Engineer: The target is a DUF6054 family protein from Eubacteriales: MATLEREFSARWGVDEVFRYFRDGILAGSQSVTDGGGSVYETEGARFIVRVFERFSLTDQDLVSLSLLLADLGDGRIRLTGITAGCGGLEKLWTYGEEAFLKKLTKLADGFDAAHPQQ

The starting design is a 66-residue minibinder: MPRDFHLDVAVFPVGDRHLAIVIVHYSGGDVEIYVLGDPRDLSPLPSPDIREDARAAIRRALEALQ

Folding the sequences together gives this model.
């Protein structure tokens, strides 16, 4: 299991940030699927949770990425990405988790570069 | 020993309370997402084993916010 935590300015909107990451996570891979999610609002806070899955038929392994975005109404959007392996060979889970987390990190760096903080 | 599930847990401050998000990953690939408006009330979670694991993870997450 590996995690990434990042923060972005809320001026971009949590739904726009989510669409950027969703599209980026799904881009360039036929083996990544959108595993479902939920949107929740309470007391001025908005949460978007989505799970993505990558399955390798060759290696018979499954790696998940849980993406959590939170706008707590304080001017920042918090991103939490959590990767975990299941099925297949346990020693291959670390490689799949790291690859997914690298993709998420690259997307986050690209977001910052495209949306300078001033 | 293999388990049928694993949890991802995140806890967020909302107003003067906390909200917990619990993601249950089953070994078959199914995923369930639970939003706990009161992280001390675990009754919405589907089994005693999930509730016990969630309690430990939520306690750890709350301590990390200190």
């Amino acid at each position: 299991m590996a995690t990434l935590e990042r923060e972005f300015s809320a001026r971009w909107g949590v739904d726009e940030v989510f669409r950027y990451f969703r599209d980026g996570i799904l881009a360039g891979s036929q083996s990544v699927t959108d595993g479902g999610g939920s949107v929740y609002e309470t007391e001025g806070a908005r949460f978007i949770v989505r799970v993505f899955e990558r399955f390798s038929l060759t290696d018979q392994d499954l790696v998940s990425l849980s993406l959590l975005l939170a706008d707590l109404g304080d001017g920042r959007i918090r991103l939490t990405g959590i990767t975990a392996g299941c099925g297949g060979l346990e020693k291959l889970w670390t490689y799949g988790e790291e690859a997914f987390l690298k993709k998420l990190t690259k997307l986050a760096d690209g977001f910052d570069a495209a949306h300078p903080q001033q | 020993m293999p388990r049928d599930f694993h949890l991802d847990v995140a806890v967020f401050p909302v107003g003067d309370r906390h909200l917990a998000i619990v993601i249950v990953h089953y070994s078959g690939g199914d995923v369930e997402i639970y939003v706990l408006g009161d992280p001390r009330d675990l009754s919405p979670l589907p089994s005693p084993d999930i509730r016990e694991d969630a309690r430990a993870a939520i306690r750890r997450a709350l301590e990390a916010l200190q």

How does it sit?

Analyst: Three binder strands lie across the target's sheet. Binder Phe12, Leu19, Ile21 and Ile23 cover a hydrophobic patch around target Phe47, Val49 and Leu68, while Val31, Ile33 and Val35 line one side. Binder Asp8 and His25 hydrogen-bond to target Ser66. All structures and binding effects here are computed predictions, not measurements.

Engineer: What does the binder edit p.Phe12Asn/p.Gly29Lys do to binding?

Analyst: Predicted binding suffers greatly. Binder Phe12 rested on target Phe47, Leu68 and Ala70, whereas Gly29 only grazed the target, and the new design has no reliable placement. Losing a ring from that greasy patch is the likelier cause, though the edits aren't separated.

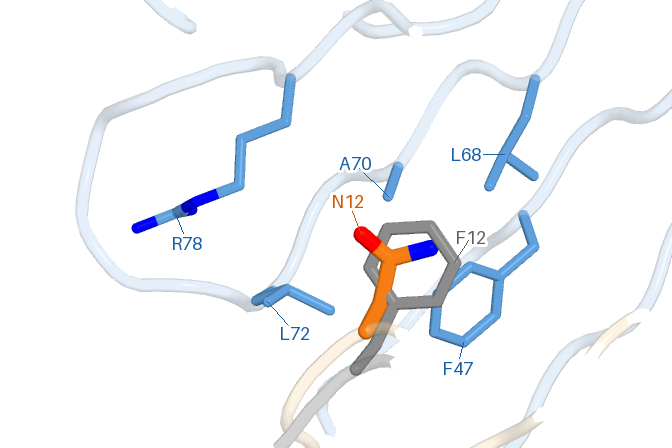
The p.Phe12Asn edit, old side chain gray and new orange, with target Phe47, Leu68 and Ala70 in blue. Throughout, dashed lines are the polar contacts of just the one model drawn; some don't hold up in repeat predictions, and the text doesn't count them.

Engineer: True or false: with p.Asp8His/p.Ile21Phe, it no longer binds as well as the incumbent, our best design so far.

Analyst: False; it is predicted to bind about as well, so the start stays. Binder position 8 trades its hydrogen bond to target Ser66 for contact with Thr80, and binder Phe21 adds target Tyr40. The pose shifts, and gains may offset losses.

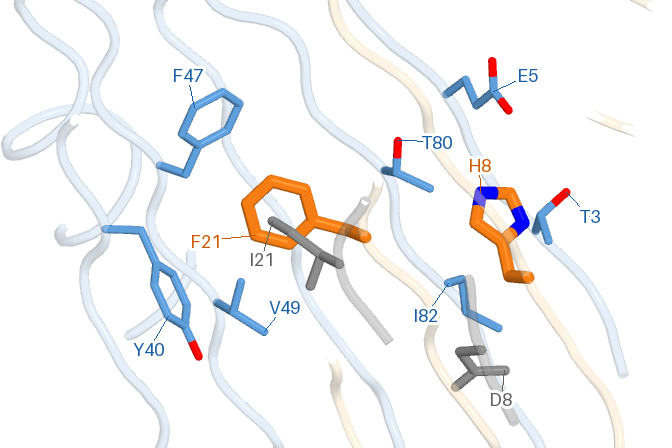
The p.Asp8His/p.Ile21Phe edits with target Tyr40, Phe47, Thr80 and Ile82.

Engineer: Does p.Leu7Gly make the association less stable?

Analyst: Yes, far less stable in the prediction, with no dependable pose. Binder Leu7 only brushed target Met1, so contacts don't explain it. Glycine suits strands poorly and may undermine the binder's own fold.

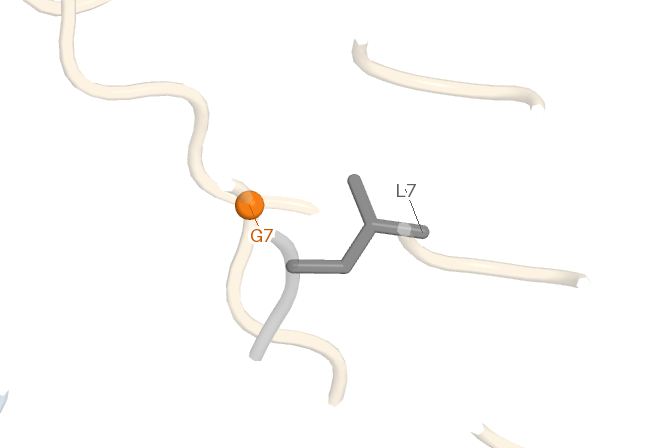
The p.Leu7Gly edit, with no target residue near enough to draw.

Engineer: Characterise the effect of p.Ile23Leu/p.Ile33Val.

Analyst: Unfavourable: modelled binding suffers. Binder Ile23 met target Val49, Val51 and Leu68, and binder Ile33 met target Gly37, Ser38 and Val49. The new arrangement is uncertain. Both replacements remain hydrophobic, which suggests that shape or reach matters.

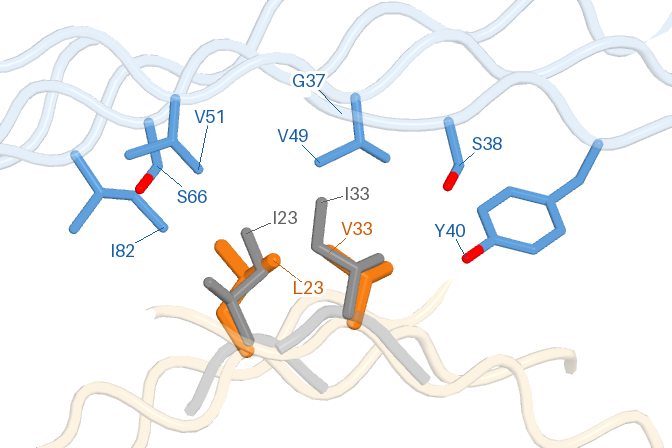
The p.Ile23Leu/p.Ile33Val edits with target Gly37, Ser38, Val49 and Val51.

Engineer: True or false: p.Ile21Tyr binds less well than the incumbent.

Analyst: True, much less well by prediction, and no clear pose emerges. Binder Ile21 sat among target Phe47, Val49 and Leu68. Phenylalanine was tolerated here alongside another edit, so the trouble may be burying tyrosine's hydroxyl without a partner.

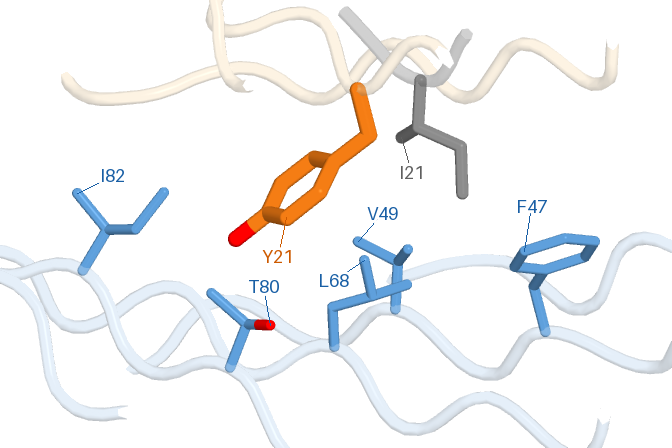
The p.Ile21Tyr edit among target Phe47, Val49 and Leu68.

Engineer: Does p.Arg17Tyr/p.Val35Trp destabilise the complex?

Analyst: Yes, the computed association is less stable. Binder Arg17 formed a salt bridge with target Glu43, and binder Val35 touched target Tyr40. Neither replacement can be placed with confidence. The lost charge, tryptophan's bulk or both could be responsible.

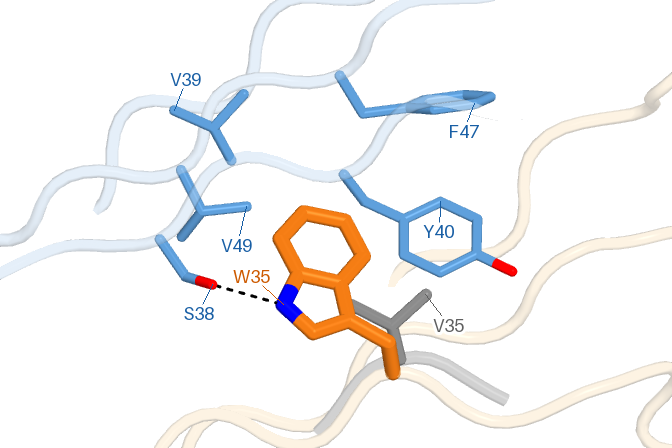
The p.Val35Trp edit beside target Ser38, Tyr40 and Val49.

Engineer: How does p.Ile23Val affect binding?

Analyst: Unfavourably: binding is expected to weaken, and the pose is unresolved. Valine keeps isoleucine's branching but is a carbon shorter, so it probably fills the space over target Val49, Val51 and Leu68 less fully.

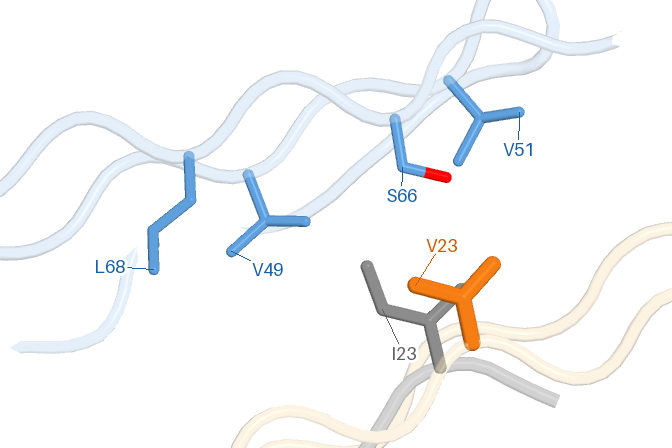
The p.Ile23Val edit with target Val49, Val51 and Leu68.

Engineer: True or false: p.Leu19Phe falls short of the incumbent.

Analyst: True, it is modelled to bind less well. Binder position 19 keeps target Phe47 but exchanges Tyr40 for Thr42, and binder Val14 loses target Glu43 and Phe47. The larger ring seems to disturb its neighbour's packing.

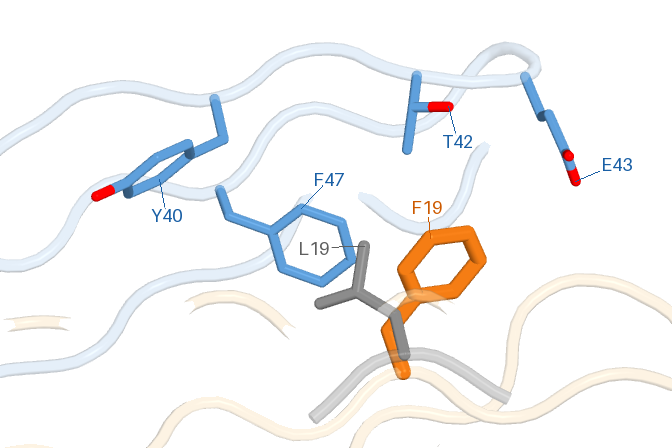
The p.Leu19Phe edit near target Tyr40, Thr42 and Phe47.

Engineer: Is the association less stable with p.Val31Phe/p.Ile33Trp?

Analyst: No, predicted stability is about the same, and the incumbent stays. Binder Phe31 keeps target Val51 and adds Gly35 and Gly36, while binder Trp33 exchanges target Gly37 for Tyr40. This strand apparently has room for rings, though one edit could mask the other.

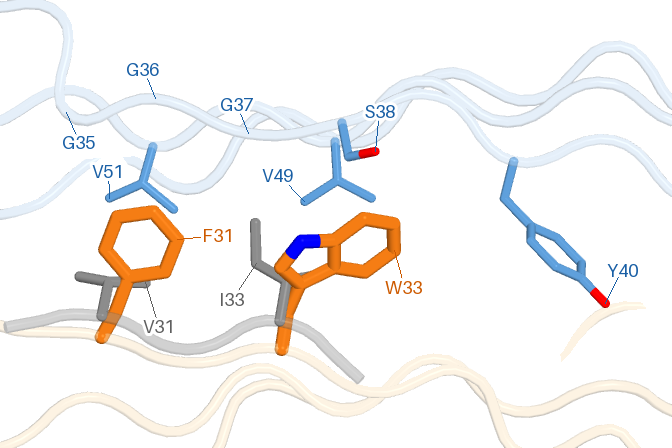
The p.Val31Phe/p.Ile33Trp edits with target Gly35, Gly36, Tyr40 and Val51.

Engineer: Characterise p.Arg17Pro.

Analyst: Unfavourable: computed binding suffers. The salt bridge to target Glu43 goes, proline makes no lasting contact, and binder Val14 also leaves that glutamate. Proline lacks a backbone amide hydrogen, so strand disruption may matter as much as charge.

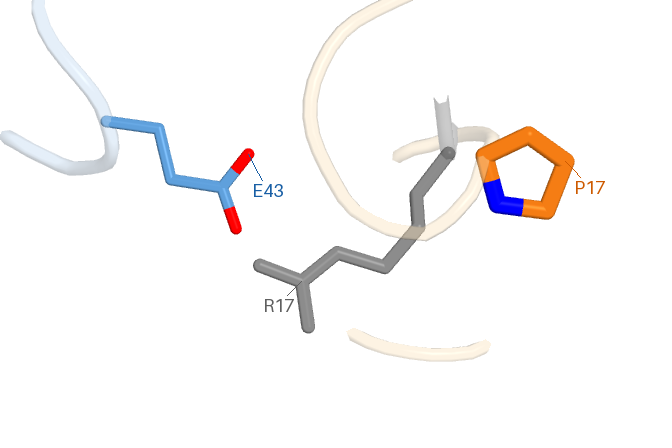
The p.Arg17Pro edit beside target Glu43.

Engineer: True or false: p.Ile33Val alone binds less well than the incumbent.

Analyst: True, predicted binding is weaker, without a trustworthy pose. Valine probably cannot cover target Gly37, Ser38 and Val49 as isoleucine did. This could account for the earlier paired result, leaving the effect of binder Leu23 unknown.

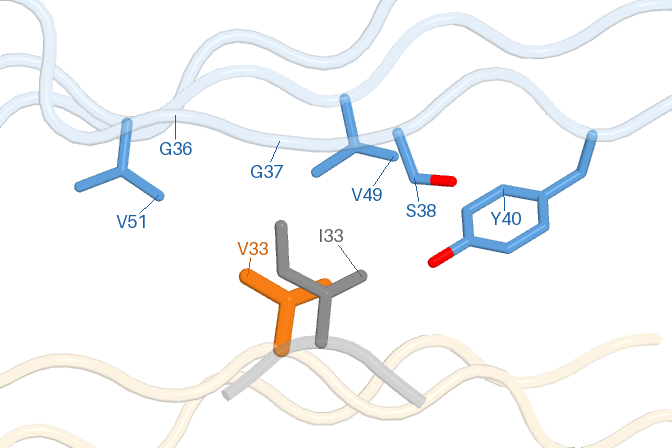
The p.Ile33Val edit with target Gly37, Ser38 and Val49.

Engineer: Does p.Val35Phe make the association less stable?

Analyst: No, the modelled association becomes far more stable, and this design is the new incumbent. Binder Val35 reached only target Tyr40, whereas phenylalanine also lies against target Ser38 and Val49. The ring plausibly fills spare room beside the tyrosine and extends the hydrophobic interface.

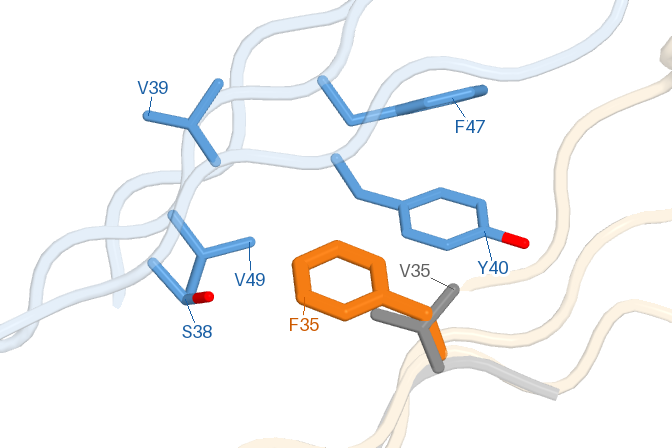
The p.Val35Phe edit beside target Ser38, Tyr40 and Val49.

Engineer: From that incumbent, what is the effect of p.Phe35Ile?

Analyst: Strongly unfavourable for predicted binding, so binder Phe35 stays. Isoleucine, like valine, touches only target Tyr40. Hydrophobicity alone appears insufficient without the reach of the flat ring.

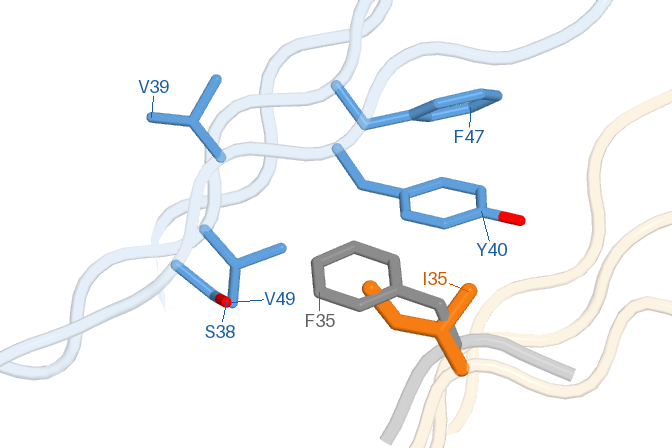
The p.Phe35Ile edit beside target Ser38, Tyr40 and Val49.

Engineer: True or false: p.Leu19Ile/p.His25Ser no longer matches the incumbent.

Analyst: True, it is expected to bind far less well. Binder Ile19 keeps target Phe47 but loses Tyr40. Binder Ser25 gives up histidine's packing against target Val51 and its hydrogen bond to Ser66. Both replacements seem to lack reach, but their shares of the loss are unknown.

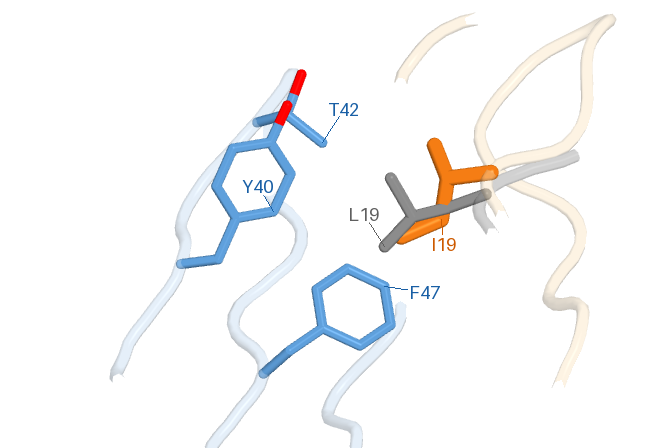
The p.Leu19Ile edit near target Tyr40, Thr42 and Phe47.

Engineer: Does p.Val14Arg/p.Gly29Tyr loosen the association?

Analyst: Yes, the computed association is far less stable, with no convincing pose. Binder Val14 lay against target Glu43 and Phe47, while binder Gly29 scarcely met target Glu53. Arginine may be too large despite the nearby negative charge, or the backbone may need glycine at 29. Both designs replacing that glycine fare badly, but neither isolates it.

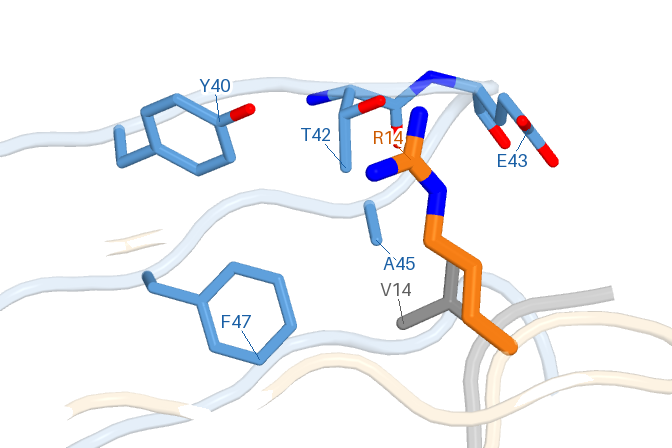
The p.Val14Arg edit laid onto the earlier design's pose, with target Glu43, Ala45 and Phe47.

Engineer: Characterise the effect of p.Ile21Val.

Analyst: Neutral: predicted binding is essentially unaltered, and the incumbent keeps Ile21. Valine retains target Leu68 but loses Phe47 and Val49. Binder Phe12 picks up target Leu68 and binder Phe35 picks up target Phe47, which may compensate.

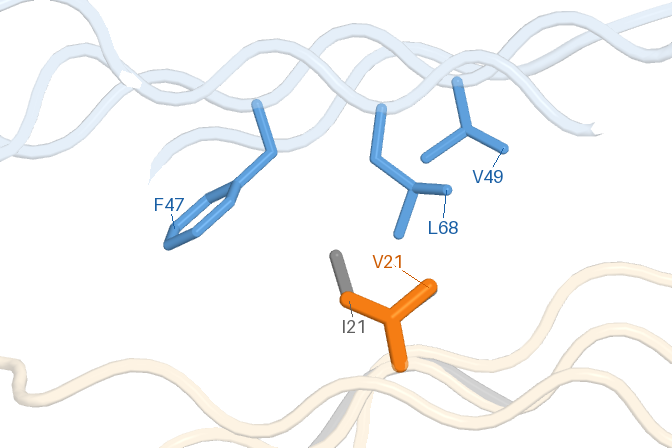
The p.Ile21Val edit among target Phe47, Val49 and Leu68.

Engineer: True or false: p.Phe12Met/p.Leu19Phe binds less well than the incumbent.

Analyst: True, far less well as modelled. Binder Met12 covers the ring's former partners, but Phe19 again swaps target Tyr40 for Thr42. Binder His6, Pro13 and Val14 lose target Ala84, Leu72 and Phe47 respectively, suggesting a poorly seated first strand. Binder Arg17 regains its salt bridge to target Glu43, absent in the incumbent, without rescuing the design.

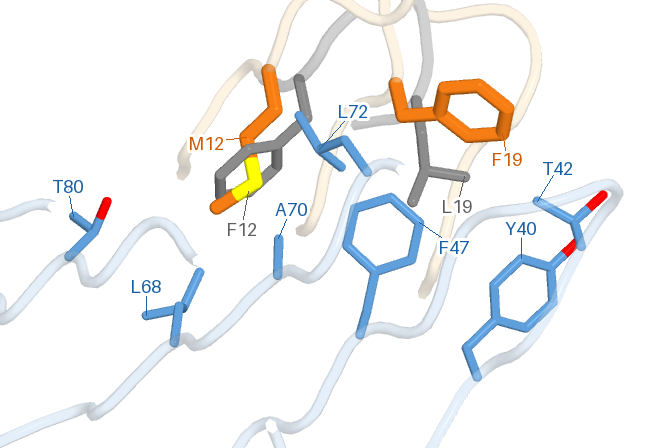
The p.Phe12Met/p.Leu19Phe edits with target Thr42, Phe47, Leu68 and Ala70.

Engineer: Does p.Val31Phe/p.Gly37Asp make the association less stable?

Analyst: No, it is predicted to become more stable, and both edits are kept. Binder Phe31 extends from target Val51 over Gly35 and Gly36, where the absence of side chains leaves room for a ring. In a binder loop, Asp37 packs against and hydrogen-bonds to target Tyr40, where glycine made no steady contact. Neither edit appears alone, so neither gets sole credit.

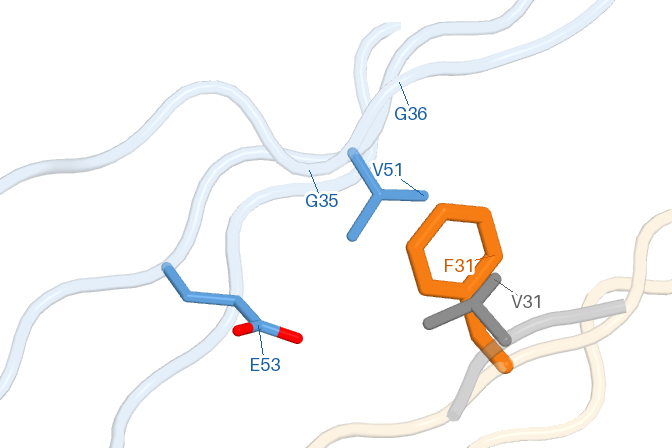
The p.Val31Phe edit with target Gly35, Gly36 and Val51.

Engineer: Which design is best overall?

Analyst: The one carrying p.Val31Phe/p.Val35Phe/p.Gly37Asp, which has a confidently modelled interface and is predicted to bind far better than the start: MPRDFHLDVAVFPVGDRHLAIVIVHYSGGDFEIYFLDDPRDLSPLPSPDIREDARAAIRRALEALQ

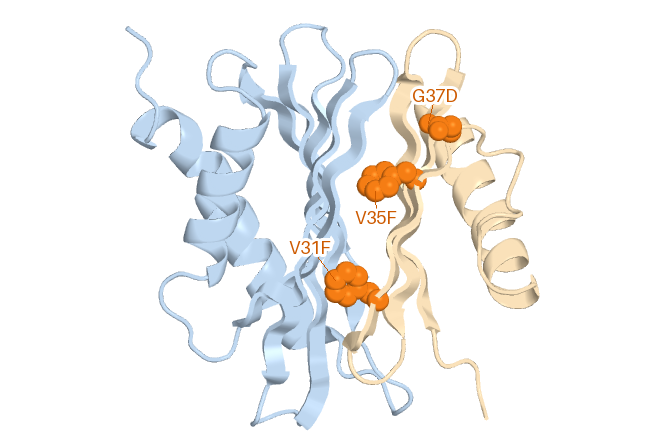
The final complex, with the target pale blue, the binder pale orange and side chains that differ from the start as orange spheres.

Engineer: What does this target want from a binder?

Analyst: The predictions favour closely fitted hydrophobic side chains across target Tyr40, Phe47, Val49 and Leu68. On the binder, the clearest preference is phenylalanine at 35, followed by leucine at 19 and isoleucine at 23 and 33. Position 21 accepts isoleucine or valine. Evidence from paired edits also supports Phe12, Val14, His25, a ring at 31 and a hydrogen-bonding Asp37.

They disfavour valine at binder positions 23 and 33, valine or isoleucine at 35, phenylalanine at 19 and tyrosine at 21. They also argue against glycine at 7 and proline at 17, probably because the strands must hold their shape to present the interface.